Design review of a nanobody against a bacterial plasmid stabilization protein

The starting design is a nanobody (VHH) of 126 residues: QVQLVETGGGLVQPGGSLRLSCTASGFTFSNYSMNWVRQAPGKGLEWLSGINQSGTVIYYADSVKGRFTISRDNAKNTLYLQMNSLQPDDTAVYFCAKGQIEDDDPITFRYPRPYWGQGTQVTVSS

Its target is a bacterial plasmid stabilization protein, or possibly one domain of it: MPDTYKLLILSTAAKELQSLREPNYSRIKQRILLLASNPHPRGSSKLTGREGWRIRAGDYRIIYEISDEDKSVTNLHIGHRRNVYKNL

This is the structural model for those sequences.
């Protein structure tokens, strides 16, 4: 069985999550929580030109990093696809 | 009655490390999320990190990510904070704080929580 990764959430990403209204809040929270059991979910892709990964959830993007050495996934940002890359 | 006792503080040089412990009694430790907060001289409380009941979801203030590591041992009713690369502005009294039973979001630490410890002093000075 695959090992579960620790899920680290930066305070910026936690605040971004709390700003979402339903149904996006619950949908995106669930996608973030599932990163602990699978850091490479279907639809994940590496960011172009920088370290990190993204997954798509409707119009939103979840930006995260993976450390296989530490067995951790760190959620850095959540945002609308129009804006999320401006703050990276 | 709920008790949280922090230990492991002390005087350390810049760049040094300390490991804080928080021993809990008077409640079922494994049912609650737990947090670390600090208060620097003349300043308000600053939330640093939170950890869920099982230790699988961890929150960090952006300013301490990569330097501080929160962990827990539910068998020993103990919460830990490993602090590396300490600098003078980390000087503060450090407190552990009991969270909520549910999947509470530790990033919104509301000043006053009724259950935190007495604190342990950390002083970073050359």
């Amino acid at each position: 069985m695959p090992d579960t990764y620790k899920l680290l959430i930066l305070s910026t990403a936690a605040k971004e999550l709390q700003s979402l209204r339903e149904p996006n809040y619950s949908r995106i929270k669930q996608r973030i929580l599932l990163l602990a059991s699978n850091p490479h979910p279907r639809g994940s892709s590496k960011l172009t030109g920088r370290e990190g990964w993204r997954i798509r959830a409707g119009d939103y993007r979840i930006i995260y990093e993976i450390s296989d050495e530490d067995k951790s996934v760190t959620n850095l940002h959540i945002g609308h696809r129009r804006n999320v890359y401006k703050n990276l | 009655q709920v008790q949280l006792v922090e230990t492991g503080g002390g005087l350390v040089q810049p760049g040094g490390s300390l490991r804080l412990s928080c021993t809990a009694s008077g409640f079922t430790f494994s049912n609650y999320s737990m947090n670390w907060v600090r208060q620097a001289p003349g300043k308000g409380l600053e939330w640093l990190s939170g950890i869920n009941q099982s230790g699988t979801v961890i929150y960090y203030a952006d300013s301490v990510k990569g330097r501080f590591t929160i962990s827990r041992d539910n068998a020993k009713n103990t919460l830990y904070l490993q602090m590396n690369s300490l600098q003078p502005d980390d000087t503060a009294v450090y407190f552990c704080a009991k969270g909520q039973i549910e999947d509470d979001d530790p990033i919104t630490f509301r000043y006053p929580r009724p259950y935190w410890g007495q604190g342990t002093q950390v002083t970073v000075s050359s």

All structures and binding outcomes here are computed predictions, and none comes from an assay. Numbering is sequential along each chain and follows no antibody scheme.

The nanobody sits along a target strand, much as if extending a sheet. CDR2 residues Gly55, Thr56 and Ile58 and framework Tyr60 make backbone hydrogen bonds along target Lys6, Leu7, Ile9 and Ser11, while Ile58 and Tyr60 also cover target Leu8. Framework Asp62 hydrogen-bonds to target Ser11 and Thr12, and framework Lys65 rests on target Leu10 and Thr74. Each design below is made from, and compared with, the best so far, called the template. Substitutions are always in the binder.

1. Val57Thr changes a CDR2 residue resting on target Leu7, and Asp105Glu lengthens a CDR3 residue with no steady contact. The variant is predicted to bind more weakly than the template. No reliable pose emerges, though a hydroxyl may suit the nonpolar leucine poorly.

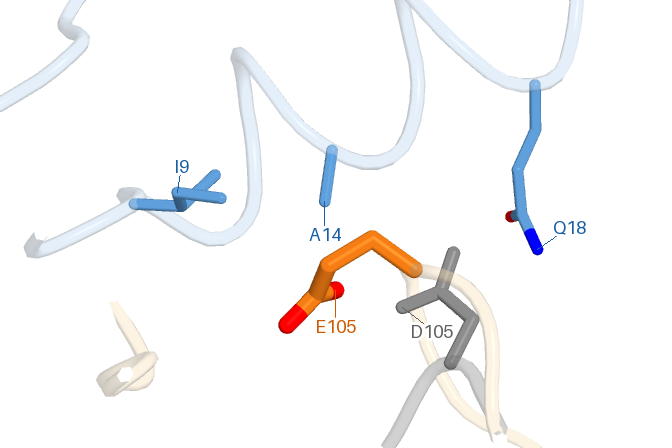
Asp105Glu overlaid on the template's pose, with the old side chain gray, the new one orange and target Ile9, Ala14 and Gln18 blue. Each close-up shows one of several predicted models, with close polar atoms joined by dashes; the discussion ignores those that don't recur across predictions.

2. Gly55Ala alters the residue whose backbone bonds to target Lys6, while Asp103Leu and Ile107Thr change CDR3 residues without stable contacts. Together they make the modelled binder less sticky. Its placement is uncertain, so contacts cannot explain the loss.

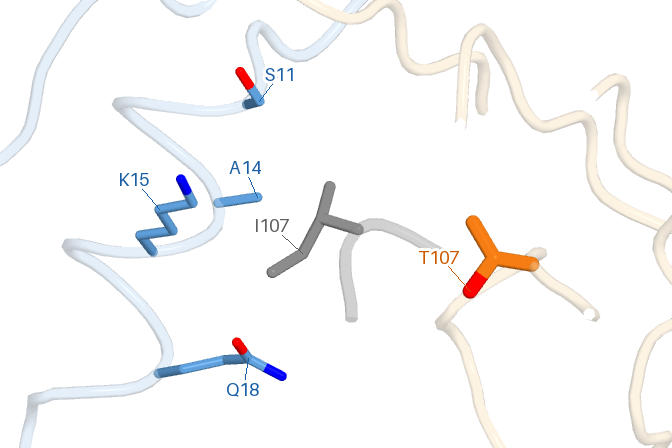
Ile107Thr overlaid on the template's pose, with target Ser11, Ala14, Lys15 and Gln18.

3. Val57Ile enlarges the side chain on target Leu7, and Ile107Leu reshapes an unengaged one. Predicted affinity improves, and this becomes the template. Ile57 only grazes the target, but Leu107 settles against target Leu17, Lys29, Ile32 and Leu33. Leucine's different branching probably fits this largely nonpolar helical patch, although neither substitution is tested alone.

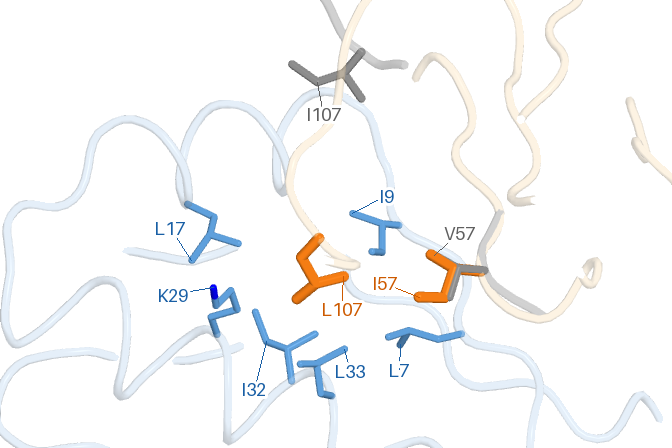
Ile107Leu and Val57Ile, with target Leu7, Ile9, Leu17, Lys29, Ile32 and Leu33.

4. Tyr59Phe removes a hydroxyl from a CDR2 ring on target Ile9 and Ala14, Leu107Ile reverts the residue in the helical patch, and Phe109Arg replaces a CDR3 ring brushing target Gln18. Next to the template, this design is predicted to bind worse. Phe59 keeps target Ile9, Arg109 has no steady partner, and Ile107 touches only target Ala14. Binder Pro106 also leaves target Leu33, so withdrawal from the patch is the likely cost.

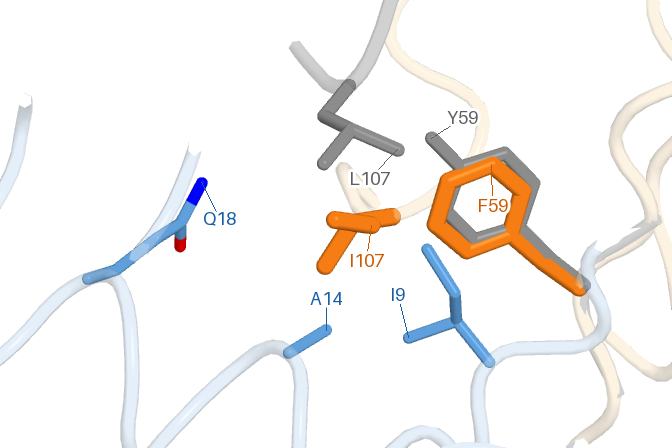
Leu107Ile and Tyr59Phe, with target Ile9, Ala14 and Gln18.

5. Ile58Leu changes the strand residue over target Leu8, and Asp105Asn neutralizes a residue now salt-bridged to target Lys29. Here the prediction is poorer binding. Leu58 keeps the strand contacts, while Asn105 moves to target Gln18. Binder Asp104 takes over the bridge, but Leu107 loses target Leu17 and Lys29, suggesting that CDR3 sits less snugly.

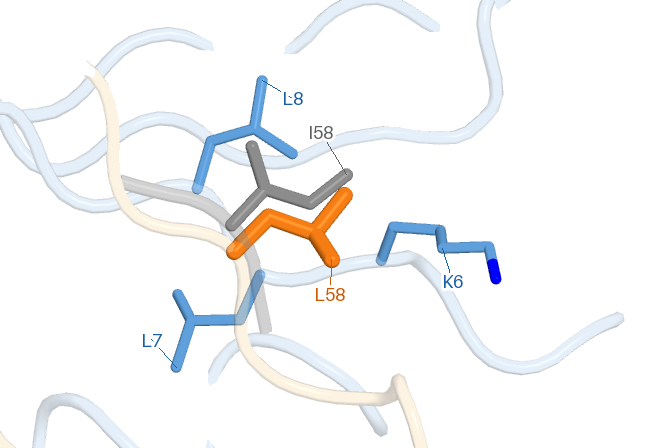
Ile58Leu, with target Lys6, Leu7 and Leu8.

6. Thr56Ser and Ile58Leu alter residues paired with the target strand at Leu7 and Ile9, and Pro114Asp changes a CDR3 residue with no steady contact. Versus the template, this is probably the stronger binder by computation, and it is carried forward. The substituted positions keep their contacts, and Asp114 makes none. Binder Gly55, Ile57 and Leu107 gain target Lys6, Leu7 and Ile9 respectively, while binder Tyr59 loses target Ala14. A subtle reseating may explain the gain.

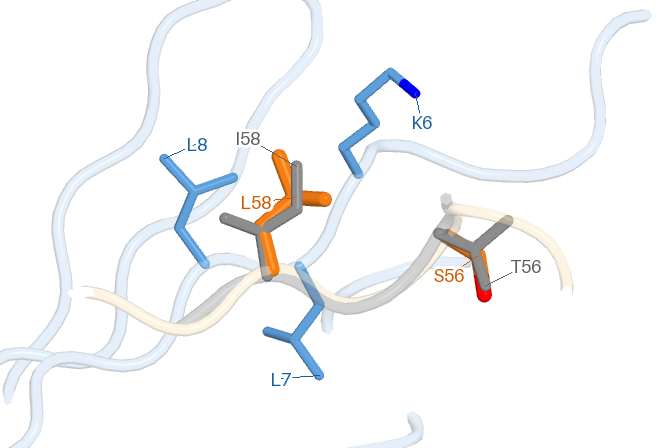
Ile58Leu and Thr56Ser, with target Lys6, Leu7 and Leu8.

7. Asp105Asn removes the charge paired with target Lys29, and Arg113Leu changes an unengaged CDR3 residue. The variant is expected to bind more weakly than the template. Asn105 lies against target Lys29 and hydrogen-bonds to target Tyr25. That may not repay the lost salt bridge, though Leu113 could also contribute.

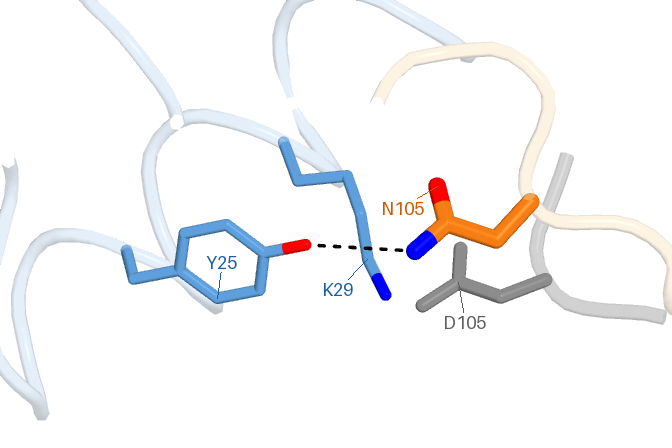
Asp105Asn, with target Tyr25 and Lys29.

8. Met34Ile changes a CDR1 residue without target contact, Gly55Ala adds a methyl beside target Lys6, and Pro106Asp replaces a CDR3 residue on target Leu33. These render the modelled binder stickier, and it becomes the template. Ala55 keeps its backbone bond, Ile34 stays unengaged, and Asp106 skims target Tyr25 and Lys29. Binder Asp105 loses its salt bridge, and the contacts do not explain the gain.

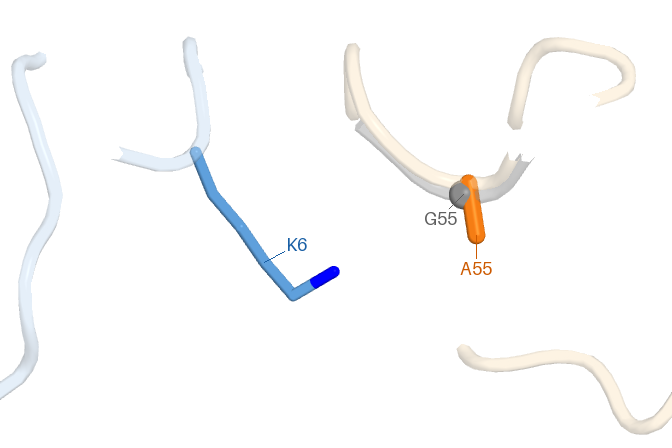
Gly55Ala, with target Lys6.

9. Leu58Phe enlarges the strand residue on target Leu8, Asp106Glu extends one skimming target Tyr25 and Lys29, and Thr108Ser trims a CDR3 residue that touches target Gln18 and hydrogen-bonds to target Tyr25. Predicted affinity is severely compromised. No dependable pose remains, and crowding of the paired strands by phenylalanine is only one possible cause.

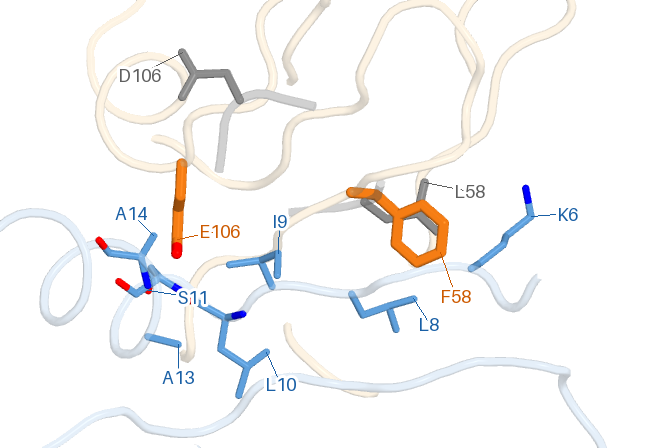
Leu58Phe and Asp106Glu overlaid on the template's pose, with target residues including Lys6, Leu8, Ile9 and Ala14.

10. Ser54Asn changes a CDR2 residue with no steady partner, and Thr108Asp puts a charge at the contact with target Gln18 and Tyr25. Next to the template, the design is predicted to bind far worse. It cannot be placed confidently; perhaps a carboxylate is costly to bury beside the helical patch.

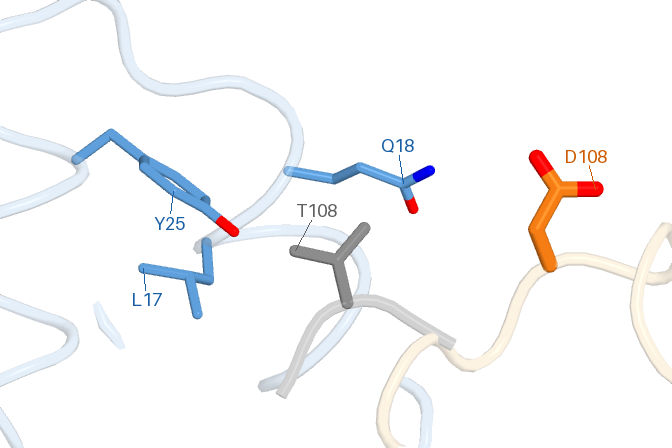
Thr108Asp overlaid on the template's pose, with target Leu17, Gln18 and Tyr25.

11. Asp105Asn neutralizes a residue now lying on target Leu33, and Phe109Ala removes the ring brushing target Gln18. Here the prediction is better binding, and both substitutions enter the template. Asn105 stays on target Leu33 and Ala109 grazes target Ala14. Binder Asp103 gains a salt bridge to target Lys29, while Thr108 loses its bond to target Tyr25. Unlike in designs 5 and 7, Asp105 has no bridge to give up, which may make the amide acceptable.

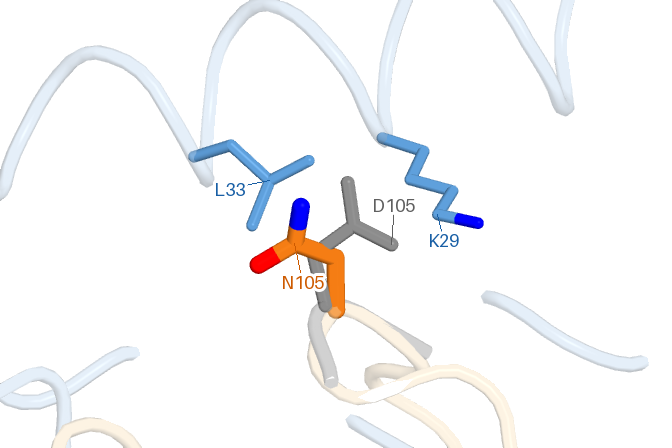
Asp105Asn, with target Lys29 and Leu33.

12. Asn105Leu makes the residue on target Leu33 nonpolar, and Ala109Trp adds bulk near target Ala14. The variant is computed to bind much more weakly than the template. Leu105 occupies the helical patch, Leu107 loses target Ile9, Leu17 and Lys29, and Trp109 finds no partner. The two leucines may compete for one site, or the tryptophan may disturb the loop.

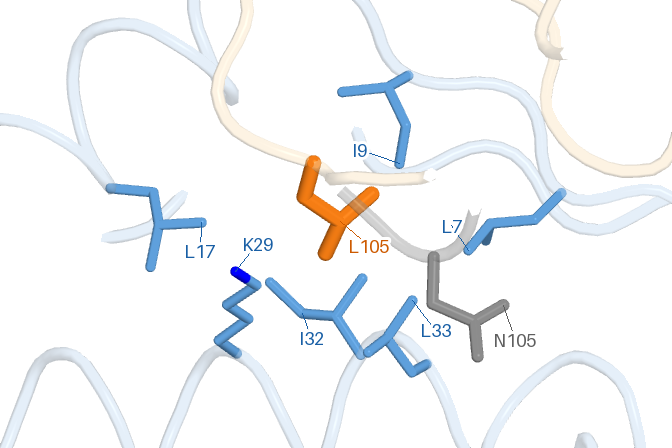
Asn105Leu, with target Leu7, Ile9, Leu17, Lys29, Ile32 and Leu33.

13. Leu107Tyr replaces the residue covering target Ile9 and the helical patch, and Thr108Asn changes its neighbour on target Gln18. The pair leaves the modelled binder far less sticky. No pose is trustworthy, but tyrosine is plausibly too large and polar for the leucine's place.

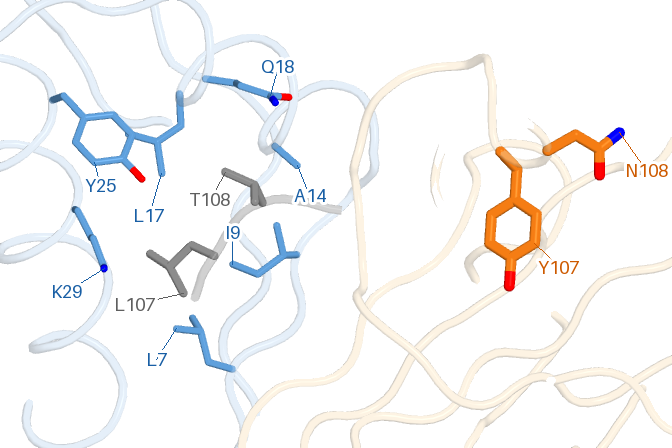
Leu107Tyr and Thr108Asn overlaid on the template's pose, with target residues including Ile9, Leu17, Gln18 and Lys29.

14. Ser56Thr changes a backbone partner of target Leu7, Leu58Gly removes the side chain on target Leu8, and Asn105Asp restores a charge by target Leu33. Predicted affinity falls sharply, and no reliable pose is found. Earlier templates accommodate Thr56 and Asp105, so suspicion falls on glycine, which would lose packing and loosen the strand.

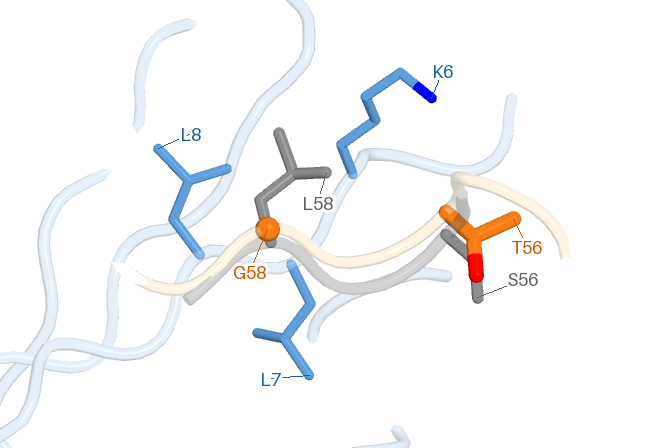
Leu58Gly and Ser56Thr overlaid on the template's pose, with target Lys6, Leu7 and Leu8.

15. Ser54Asn changes an unengaged residue, and Ala55Gly removes a methyl from the one bonded to target Lys6. Next to the template, this design is expected to bind worse. Contacts at both positions are unchanged and offer no explanation. Since a pose survives with Asn54, Thr108Asp looks the likelier culprit in design 10.

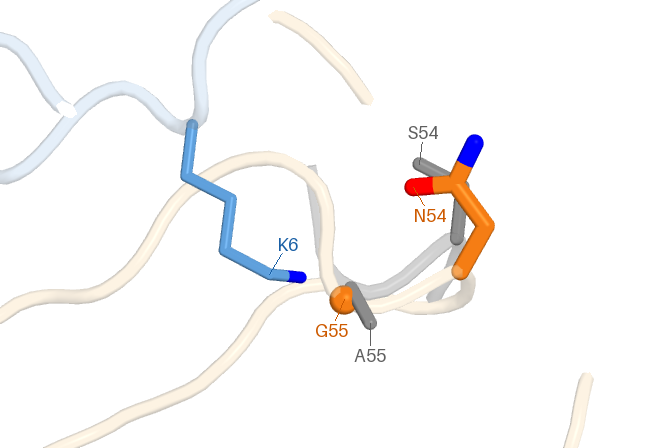
Ala55Gly and Ser54Asn, with target Lys6.

16. Ala55Tyr adds a ring by target Lys6, Leu107Gln makes the residue in the helical patch polar, and Thr108His enlarges the one on target Gln18. Here the prediction is far poorer binding, with no settled pose. Glutamine probably suits the nonpolar patch badly, though either ring could also interfere.

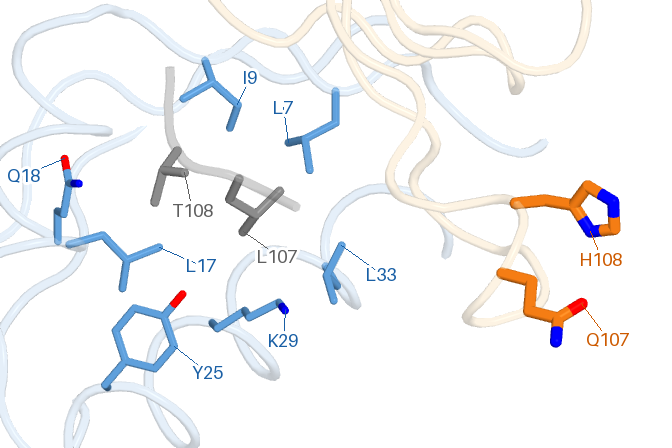
Leu107Gln and Thr108His overlaid on the template's pose, with target residues including Ile9, Leu17, Gln18 and Leu33.

17. Asn105Phe puts a ring at the contact with target Leu33, and Ala109Leu enlarges the residue grazing target Ala14. Versus the template, this is predicted to be about as good a binder, and the template stays. Phe105 covers target Ile9 and the helical patch, with a backbone hydrogen bond to target Gln18. Leu107 shifts toward target Ser11 and Ala14, and Leu109 is unengaged. These new contacts may offset the displacement of Leu107, as those in design 12 apparently do not.

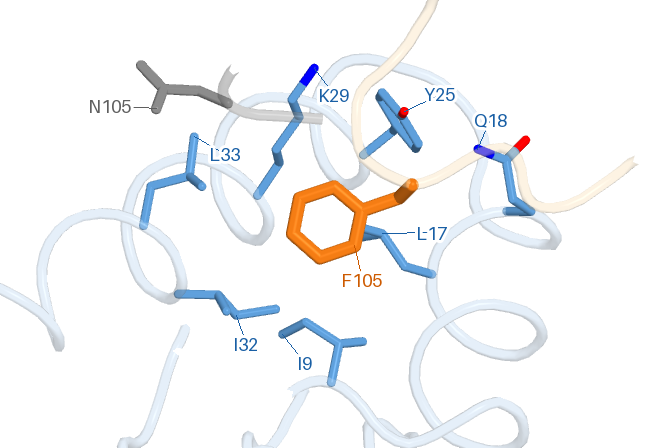
Asn105Phe, with target Ile9, Leu17, Gln18, Tyr25, Lys29, Ile32 and Leu33.

The best overall is design 11, which has a confidently modelled interface and is predicted to bind far better than the start. It carries Met34Ile, Gly55Ala, Thr56Ser, Val57Ile, Ile58Leu, Asp105Asn, Pro106Asp, Ile107Leu, Phe109Ala and Pro114Asp.

Its sequence is: QVQLVETGGGLVQPGGSLRLSCTASGFTFSNYSINWVRQAPGKGLEWLSGINQSASILYYADSVKGRFTISRDNAKNTLYLQMNSLQPDDTAVYFCAKGQIEDDNDLTARYPRDYWGQGTQVTVSS

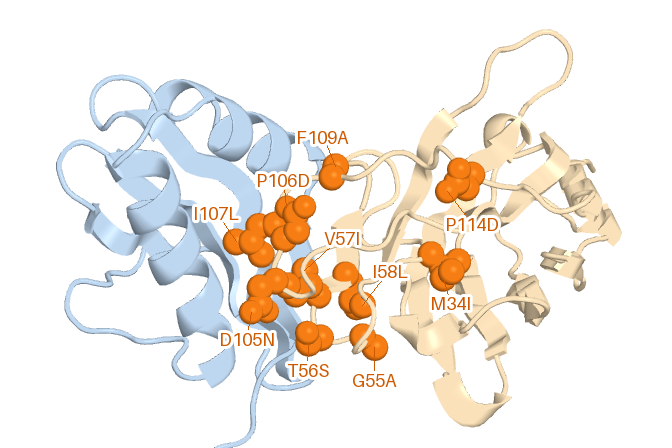
The final complex, with the target pale blue, the binder pale orange and side chains that differ from the start as orange spheres.

The predictions favor a binder that holds this target in two places. One is the target strand and the start of the following helix, from Lys6 to Thr12, held by backbone bonds from binder positions 55, 56, 58 and 60 and by Asp62. Leucine or isoleucine at 58 suits target Leu8, while binder Tyr59, Tyr60 and Lys65 add packing. The other is the patch of target Ile9, Leu17, Lys29, Ile32 and Leu33, which favors one well-fitted nonpolar side chain: binder Leu107, or about equally Phe105 with Leu107 shifted aside. Around it, the favored arrangement has binder Thr108 on target Gln18 and an acidic CDR3 residue within reach of target Lys29.

The predictions argue against glycine or phenylalanine at binder position 58, polar or beta-branched residues at 107, replacing Thr108, and combining Leu105 with Trp109. Every design changes several residues at once, so each of these preferences remains an inference.